Engineer: The target is a phage tail collar domain-containing protein: MEDYIGVIEQWAGHRCPEYFMFCEGQTLSIKNHEALFSIIGTLYGGDGRENFKLPDLRPSNHDWGNGPRYMICINGLYPDFF

The starting binder is a nanobody: EVQLVESGGGLVQPGGSLRLSCAASGRTSGTISVGWFRQAPGKGRELVASIYTLSGNTYYPDSVEGRFTISRDNAKRMVYLQMNSLRAEDTAVYYCAAKALNPDGSYYIYWGQGTQVTVSS

Folding the sequences together gives this model.
């Protein structure tokens, strides 16, 4: 079962699953993540020419920082709209 | 398979304007962006405008920024390029292009046949 690119899920494990990244405000290259950029653009930051940002959804103080983490699908199904 | 048909090219004087149109038909599965490239005689193709399918973010190289504007009408499956303040160096064949994401994560580009833009007095 593949997920849609851009879907955000909570994950209880320590290691991020394949095709996901934890949502920690990372700056990503558009060249290397074009499909994700075509979906979220610069909604969470970035220059929109070479880079963009993921949302930062890290828990700030949940159980001394041990709560589940959010992850975003970076490779998967793409919505078929044109 | 996507089919792209450009129109709106022609002869124009320096400082003039043209609007190019691109009609898309067929299966547009996985299209992440659409855009315009141009190719002058003896030169390679260069990107002059693109728009990303869902986010709507646009890109222009420095050579055309402020003069060219890409837009689209998704209901009509049309992409437009408004070209203002045209210069002799804008003379080229202009191609509409659509970039599609393949299942293996690679990309494929569909090309139109091109439309000639000539800027000359």

How does it sit, numbering each chain sequentially?

Analyst: All structures and outcomes here are predictions, with no binding measured. The binder's CDR2 covers the target's helical Phe37, Ser38 and Ile39. CDR1 reaches target Glu34, Ala35 and the loop from Tyr78 to Phe82, while Lys99 in CDR3 forms a salt bridge with target Glu34.

Engineer: Thr31 in CDR1 grazes target Tyr78 and Phe82. Is T31I likely to strengthen binding?

Analyst: No, probably neutral. Isoleucine only brushes target Tyr78 and Asp80, so it seems to have little to grip. The parent sequence stays.

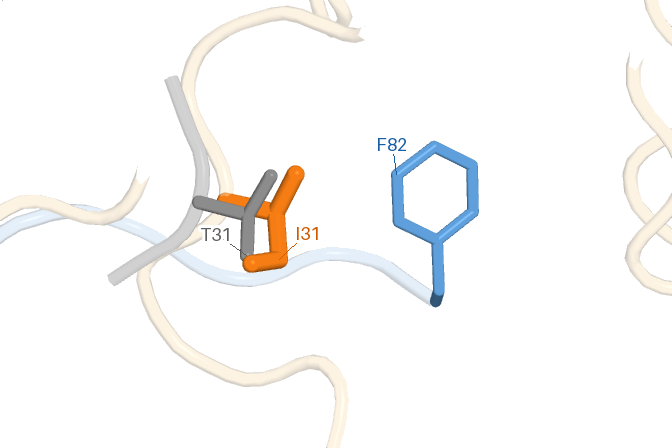
T31I near target Phe82, with the old side chain gray, the new one orange and the target blue. Only one of the repeated predictions is pictured each time, with dashes for its possible hydrogen bonds; the text follows the consensus of the predictions, so the two can differ.

Engineer: Ile32 in CDR1 rests against target Glu34, Ala35 and Tyr78. What happens to binding in the I32S variant?

Analyst: It likely drops sharply. No reliable pose emerges, perhaps because small, polar serine cannot replace that hydrophobic packing.

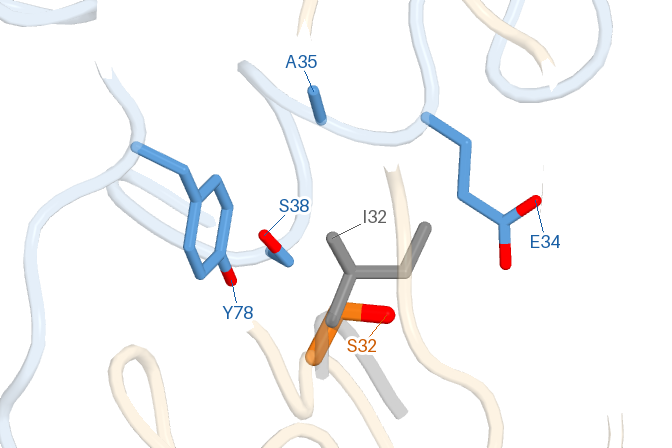
I32S with target Glu34, Ala35, Ser38 and Tyr78.

Engineer: Asn57 in CDR2 lies against target Phe37. Evaluate N57Q: better binder, worse binder, or equivalent?

Analyst: A worse binder, as predicted. Glutamine still meets Phe37, but binder Ser55 trades its hydrogen bond to the target backbone at Phe37 for one at Ser38, and binder Ile32 leaves target Ala35. The extra length may displace the loop.

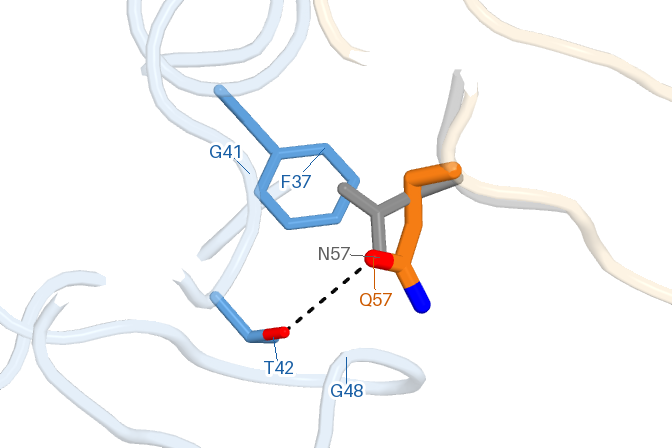
N57Q with target Phe37, Gly41, Thr42 and Gly48.

Engineer: Tyr52 in CDR2 hydrogen-bonds to target Glu34 and covers Phe37 and Ser38. Would Y52L make the binder better?

Analyst: Probably not; it looks far worse. The binder cannot be placed confidently, plausibly because leucine lacks both the hydroxyl and the flat ring.

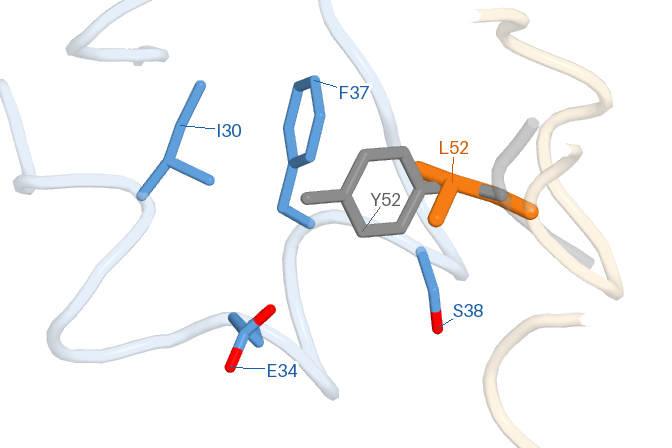
Y52L with target Ile30, Glu34, Phe37 and Ser38.

Engineer: Tyr59 in CDR2 leans on target Arg49. How would Y59Q change the interaction?

Analyst: It is predicted to strengthen it. Glutamine hydrogen-bonds to the backbone of target Gly48 and Arg49, suggesting that a flexible amide suits this loop better than a ring. Y59Q joins the parent sequence.

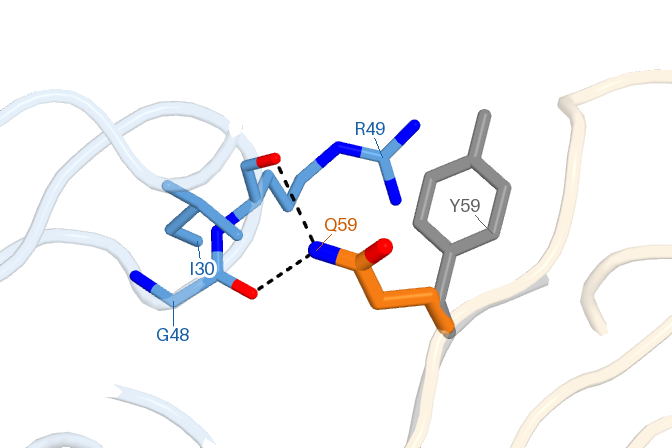
Y59Q with target Ile30, Gly48 and Arg49.

Engineer: Thr28 in CDR1 now only skims target Asp80 and Phe82. What would you anticipate from T28I?

Analyst: A predicted improvement, so this mutation is carried forward too. Isoleucine has no consistent target contact, so its contacts do not explain the gain.

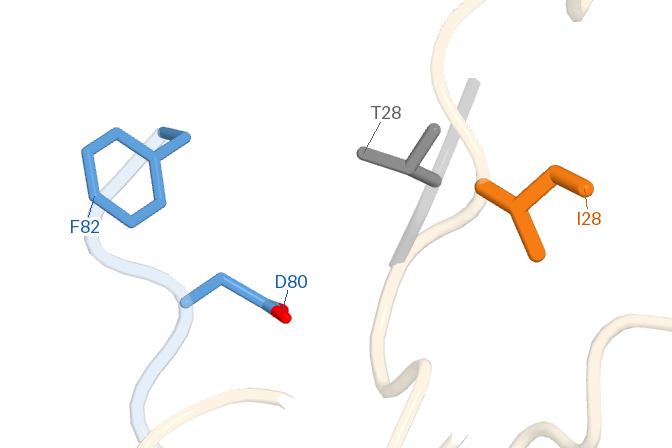
T28I with target Asp80 and Phe82.

Engineer: Ser55 in CDR2 hydrogen-bonds to the backbone of target Phe37 and pairs backbone to backbone with Ser38. Is S55A likely to strengthen binding?

Analyst: No, probably neutral, and it is not kept. Alanine retains only the Ser38 bond. Two new contacts may compensate: a hydrogen bond from binder Asn57 to target Thr42, and a salt bridge from binder Asp62 to target Arg49.

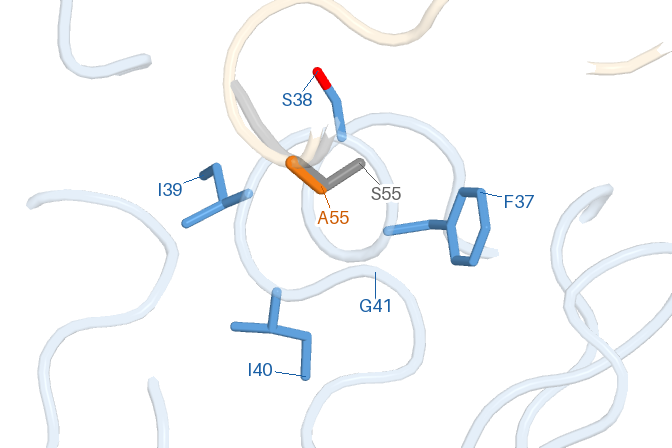
S55A with target Phe37 through Gly41.

Engineer: The backbone of Thr53 in CDR2 hydrogen-bonds to target Ser38. What happens to binding with T53M?

Analyst: It likely falls steeply. There is no dependable pose to inspect, but losing threonine's compact, branched shape may unsettle the loop.

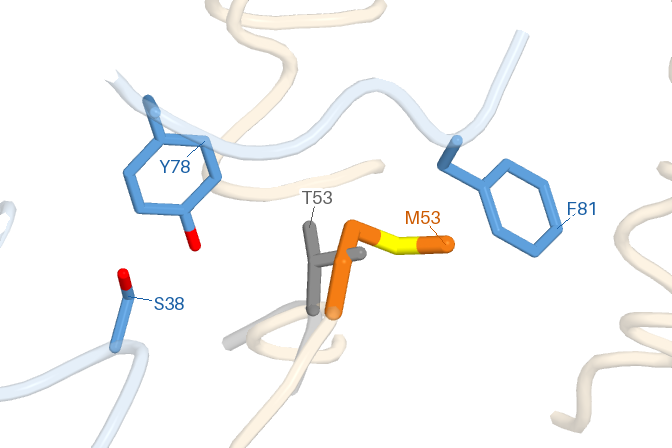
T53M with target Ser38, Tyr78 and Phe81.

Engineer: Leu54 in CDR2 shares a backbone hydrogen bond with target Ser38 and nestles against Ile39, Tyr78 and Phe81. Is L54I better, worse, or equivalent?

Analyst: Likely worse. Isoleucine keeps the bond but exchanges target Phe81 for Pro79. Despite new contacts elsewhere with target Phe82, binder Ile32 and Thr53 lose their bonds to target Ser38, and binder Gln59 its bond to target Gly48. Branching nearer the backbone may shift how the binder sits.

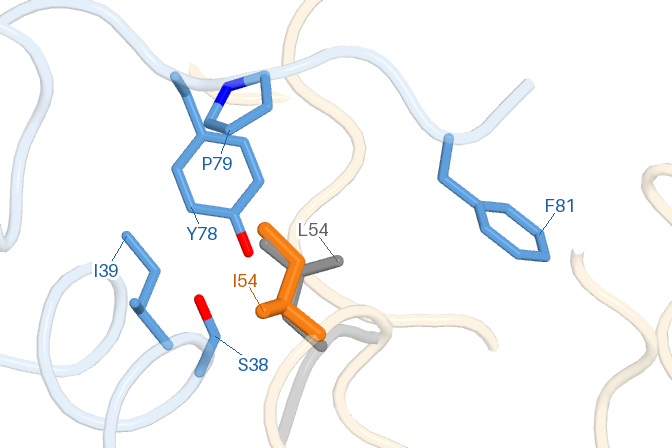
L54I with target Ser38, Ile39, Tyr78, Pro79 and Phe81.

Engineer: Binder Ile32 touches target Glu34, Ala35 and Tyr78, and its backbone now bonds to Ser38. Would I32E make the binder better?

Analyst: Probably not; it looks much worse. No convincing complex forms, possibly because a negative charge would be partly buried beside target Glu34.

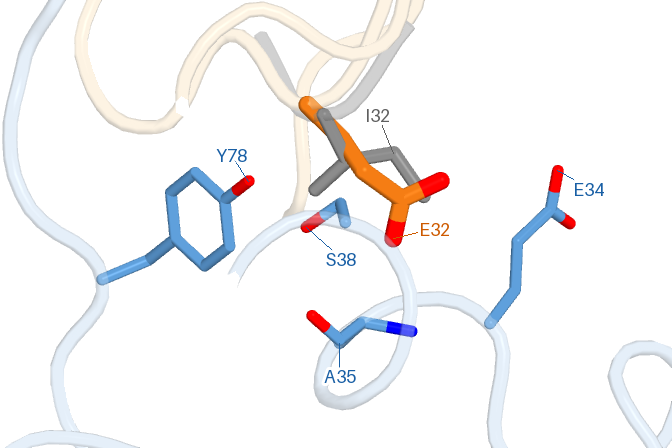
I32E with target Glu34, Ala35, Ser38 and Tyr78.

Engineer: Binder Tyr52 still bonds to target Glu34 and lies over Phe37 and Ser38. How would Y52L change the interaction in this parent sequence?

Analyst: It would likely weaken it greatly. The pose is again uncertain, suggesting that the adopted mutations cannot make up for losing this tyrosine.

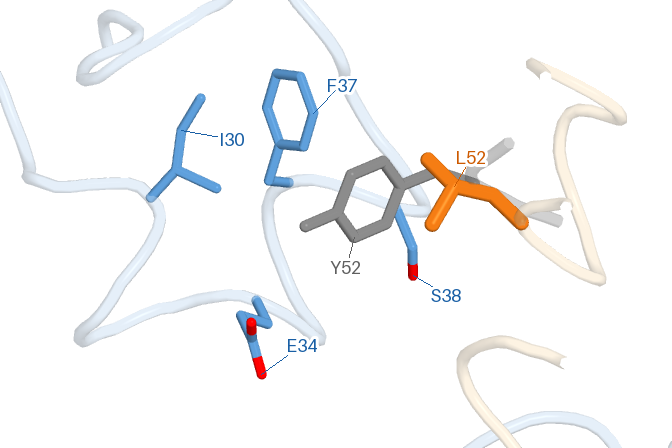
Y52L with target Ile30, Glu34, Phe37 and Ser38.

Engineer: Binder Asn57 sits against target Phe37. If you tried N57S, what would you anticipate?

Analyst: A large predicted decline. Serine holds no lasting contact and may be too short for Phe37. Binder Ile32 and Thr53 lose their bonds to target Ser38, although binder Tyr52 and Tyr107 gain contacts with target Glu34 and Ala35, respectively.

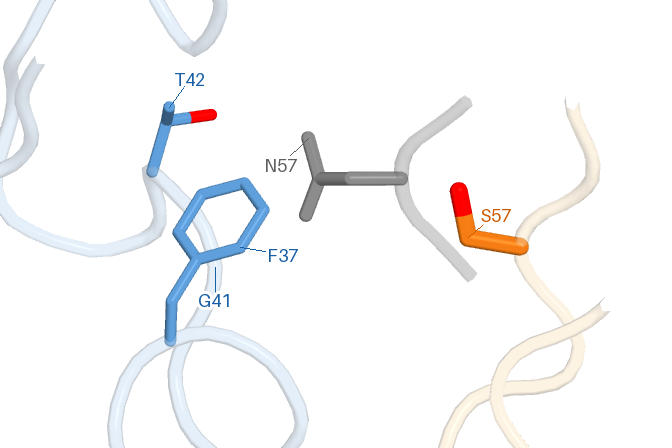
N57S with target Phe37, Gly41 and Thr42.

Engineer: Tyr107 in CDR3 scarcely reaches target Glu34 and Ala35. Is Y107F likely to strengthen binding?

Analyst: No, probably neutral, so tyrosine stays. Phenylalanine makes no persistent contact, and the hydroxyl apparently contributes little here.

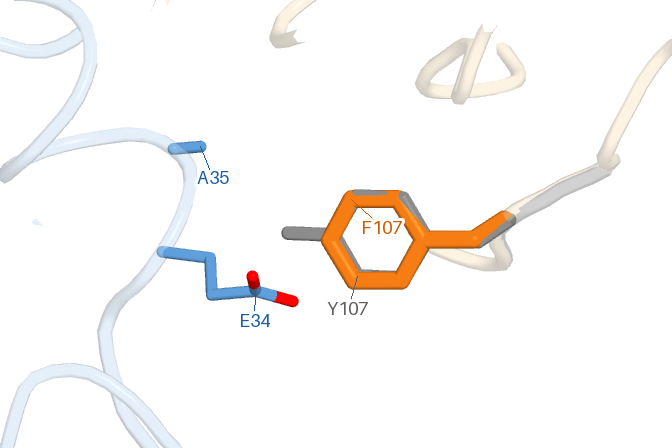
Y107F with target Glu34 and Ala35.

Engineer: Binder Thr53 bonds to target Ser38 through its backbone. What happens to binding in the T53G variant?

Analyst: It likely goes down a long way. Glycine only brushes target Ser38 and Tyr78, and binder Ile32 also loses its Ser38 bond. With methionine failing too, threonine may be holding the backbone in shape.

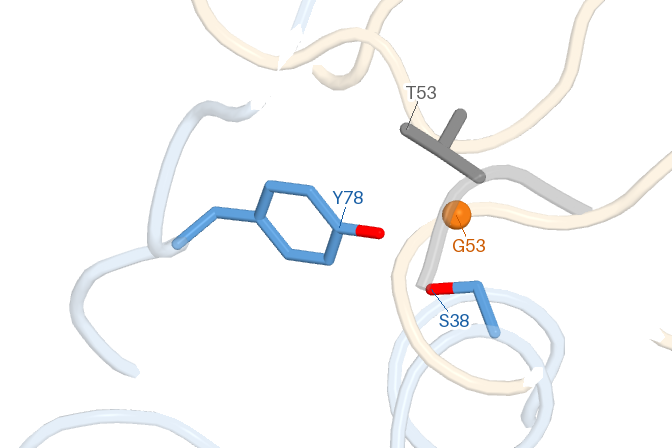
T53G with target Ser38 and Tyr78.

Engineer: Back at binder Asn57, against target Phe37, evaluate N57T: better, worse, or equivalent?

Analyst: Far worse, by prediction. Threonine still touches Phe37, but binder Ser55 moves its bond from target Phe37 to Ser38, and binder Gln59 loses its bond to target Arg49. Extra packing around target Glu34 does not rescue it. Asparagine's particular length and shape may keep CDR2 aligned.

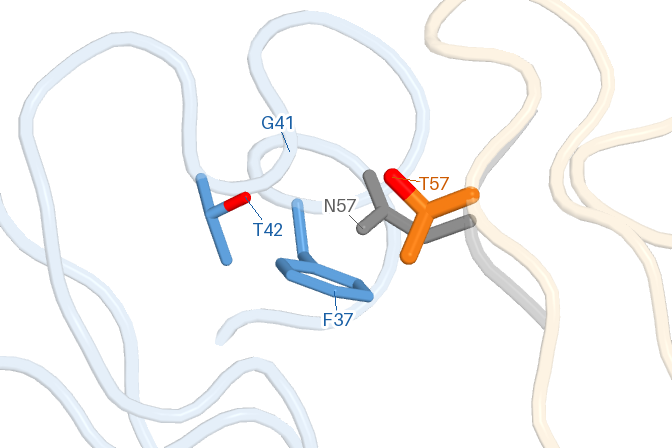
N57T with target Phe37, Gly41 and Thr42.

Engineer: Binder Ser55 bonds to the target backbone at Phe37 and Ser38. Would S55Q make the binder better?

Analyst: Probably not; it looks far worse. No trustworthy pose appears, and glutamine may be too large so close to the helix.

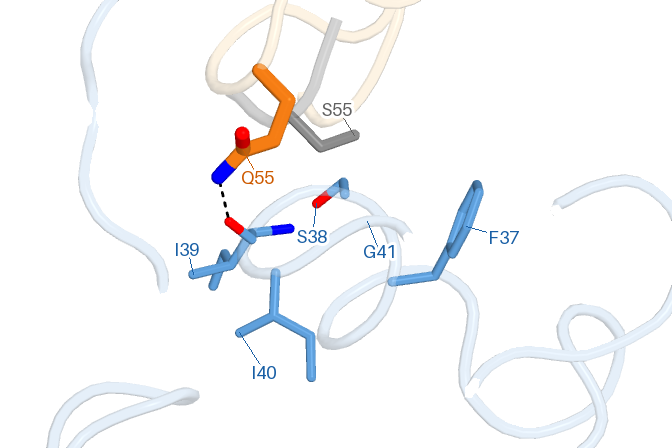
S55Q with target Phe37 through Gly41.

Engineer: Binder Gln59 bonds to the backbone of target Gly48 and Arg49. How would Q59Y change the interaction?

Analyst: It is expected to weaken it substantially. The restored tyrosine merely grazes Arg49. Binder Tyr52 gains packing against target Glu34, but binder Ile32 and Thr53 lose their bonds to target Ser38. This suggests that the amide helps anchor the wider interface.

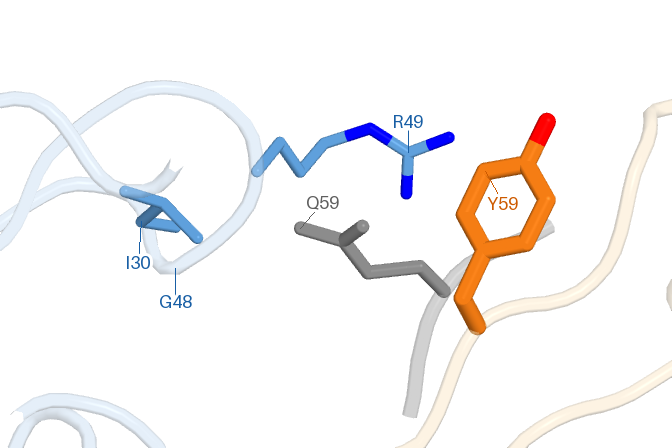
Q59Y with target Ile30, Gly48 and Arg49.

Engineer: Binder Ile32 contacts target Glu34, Ala35, Ser38 and Tyr78. What would you anticipate from I32S in this parent sequence?

Analyst: A steep predicted decline, again without a reliable pose. Serine and glutamate both fail here, which points to a need for nonpolar bulk.

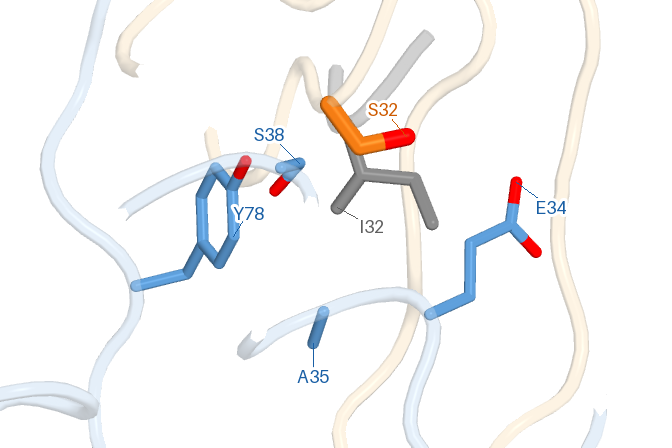
I32S with target Glu34, Ala35, Ser38 and Tyr78.

Engineer: Binder Ser55 has its two bonds to target Phe37 and Ser38. Is S55G likely to strengthen binding?

Analyst: No, it probably weakens it greatly. Glycine keeps only the Ser38 bond. Contacts appear elsewhere with target Phe82, but binder Ile32 and Thr53 release target Ser38, and binder Leu54 leaves target Phe81. Since alanine is tolerated, excess flexibility is a likelier cause than the missing hydroxyl.

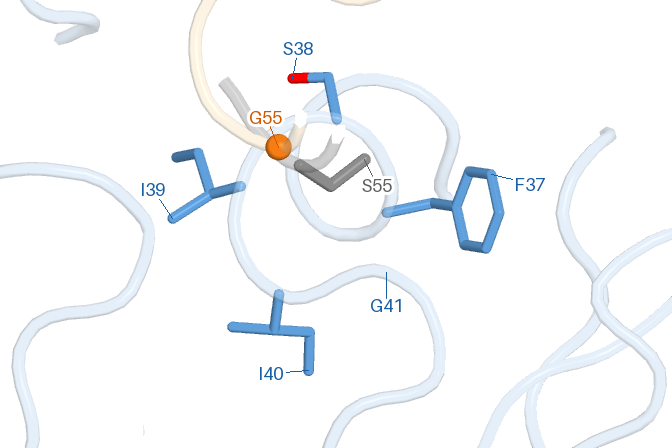
S55G with target Phe37 through Gly41.

Engineer: Which design comes out best?

Analyst: The T28I/Y59Q variant: EVQLVESGGGLVQPGGSLRLSCAASGRISGTISVGWFRQAPGKGRELVASIYTLSGNTQYPDSVEGRFTISRDNAKRMVYLQMNSLRAEDTAVYYCAAKALNPDGSYYIYWGQGTQVTVSS

It is predicted to be far better than the start, with moderate confidence in its interface.

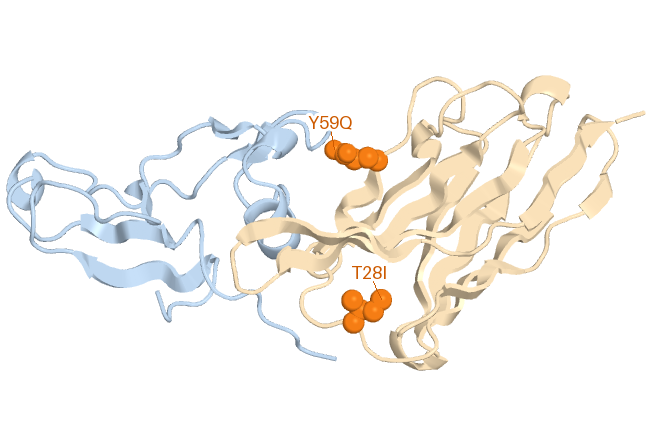
The final complex, target pale blue and binder pale orange, with the T28I/Y59Q side chains as orange spheres.

Engineer: What does this target want from a binder?

Analyst: The predictions favor a close fit around target Glu34 to Ile39 and Tyr78, with several binder backbone bonds to target Ser38. On the binder, that means hydrophobic Ile32, the ring and hydroxyl of Tyr52, and Leu54 over its isomer. Thr53 and Asn57 outperform every replacement tried, while position 55 accepts small serine or alanine. Gln59 adds an amide for the backbone of target Gly48 and Arg49. Ile28 is favored for unclear reasons, and the mutations at 31 and 107 matter little.

The predictions argue against small polar or acidic residues at binder position 32, leucine at 52, tyrosine at 59, and either glycine or long side chains at 53 and 55.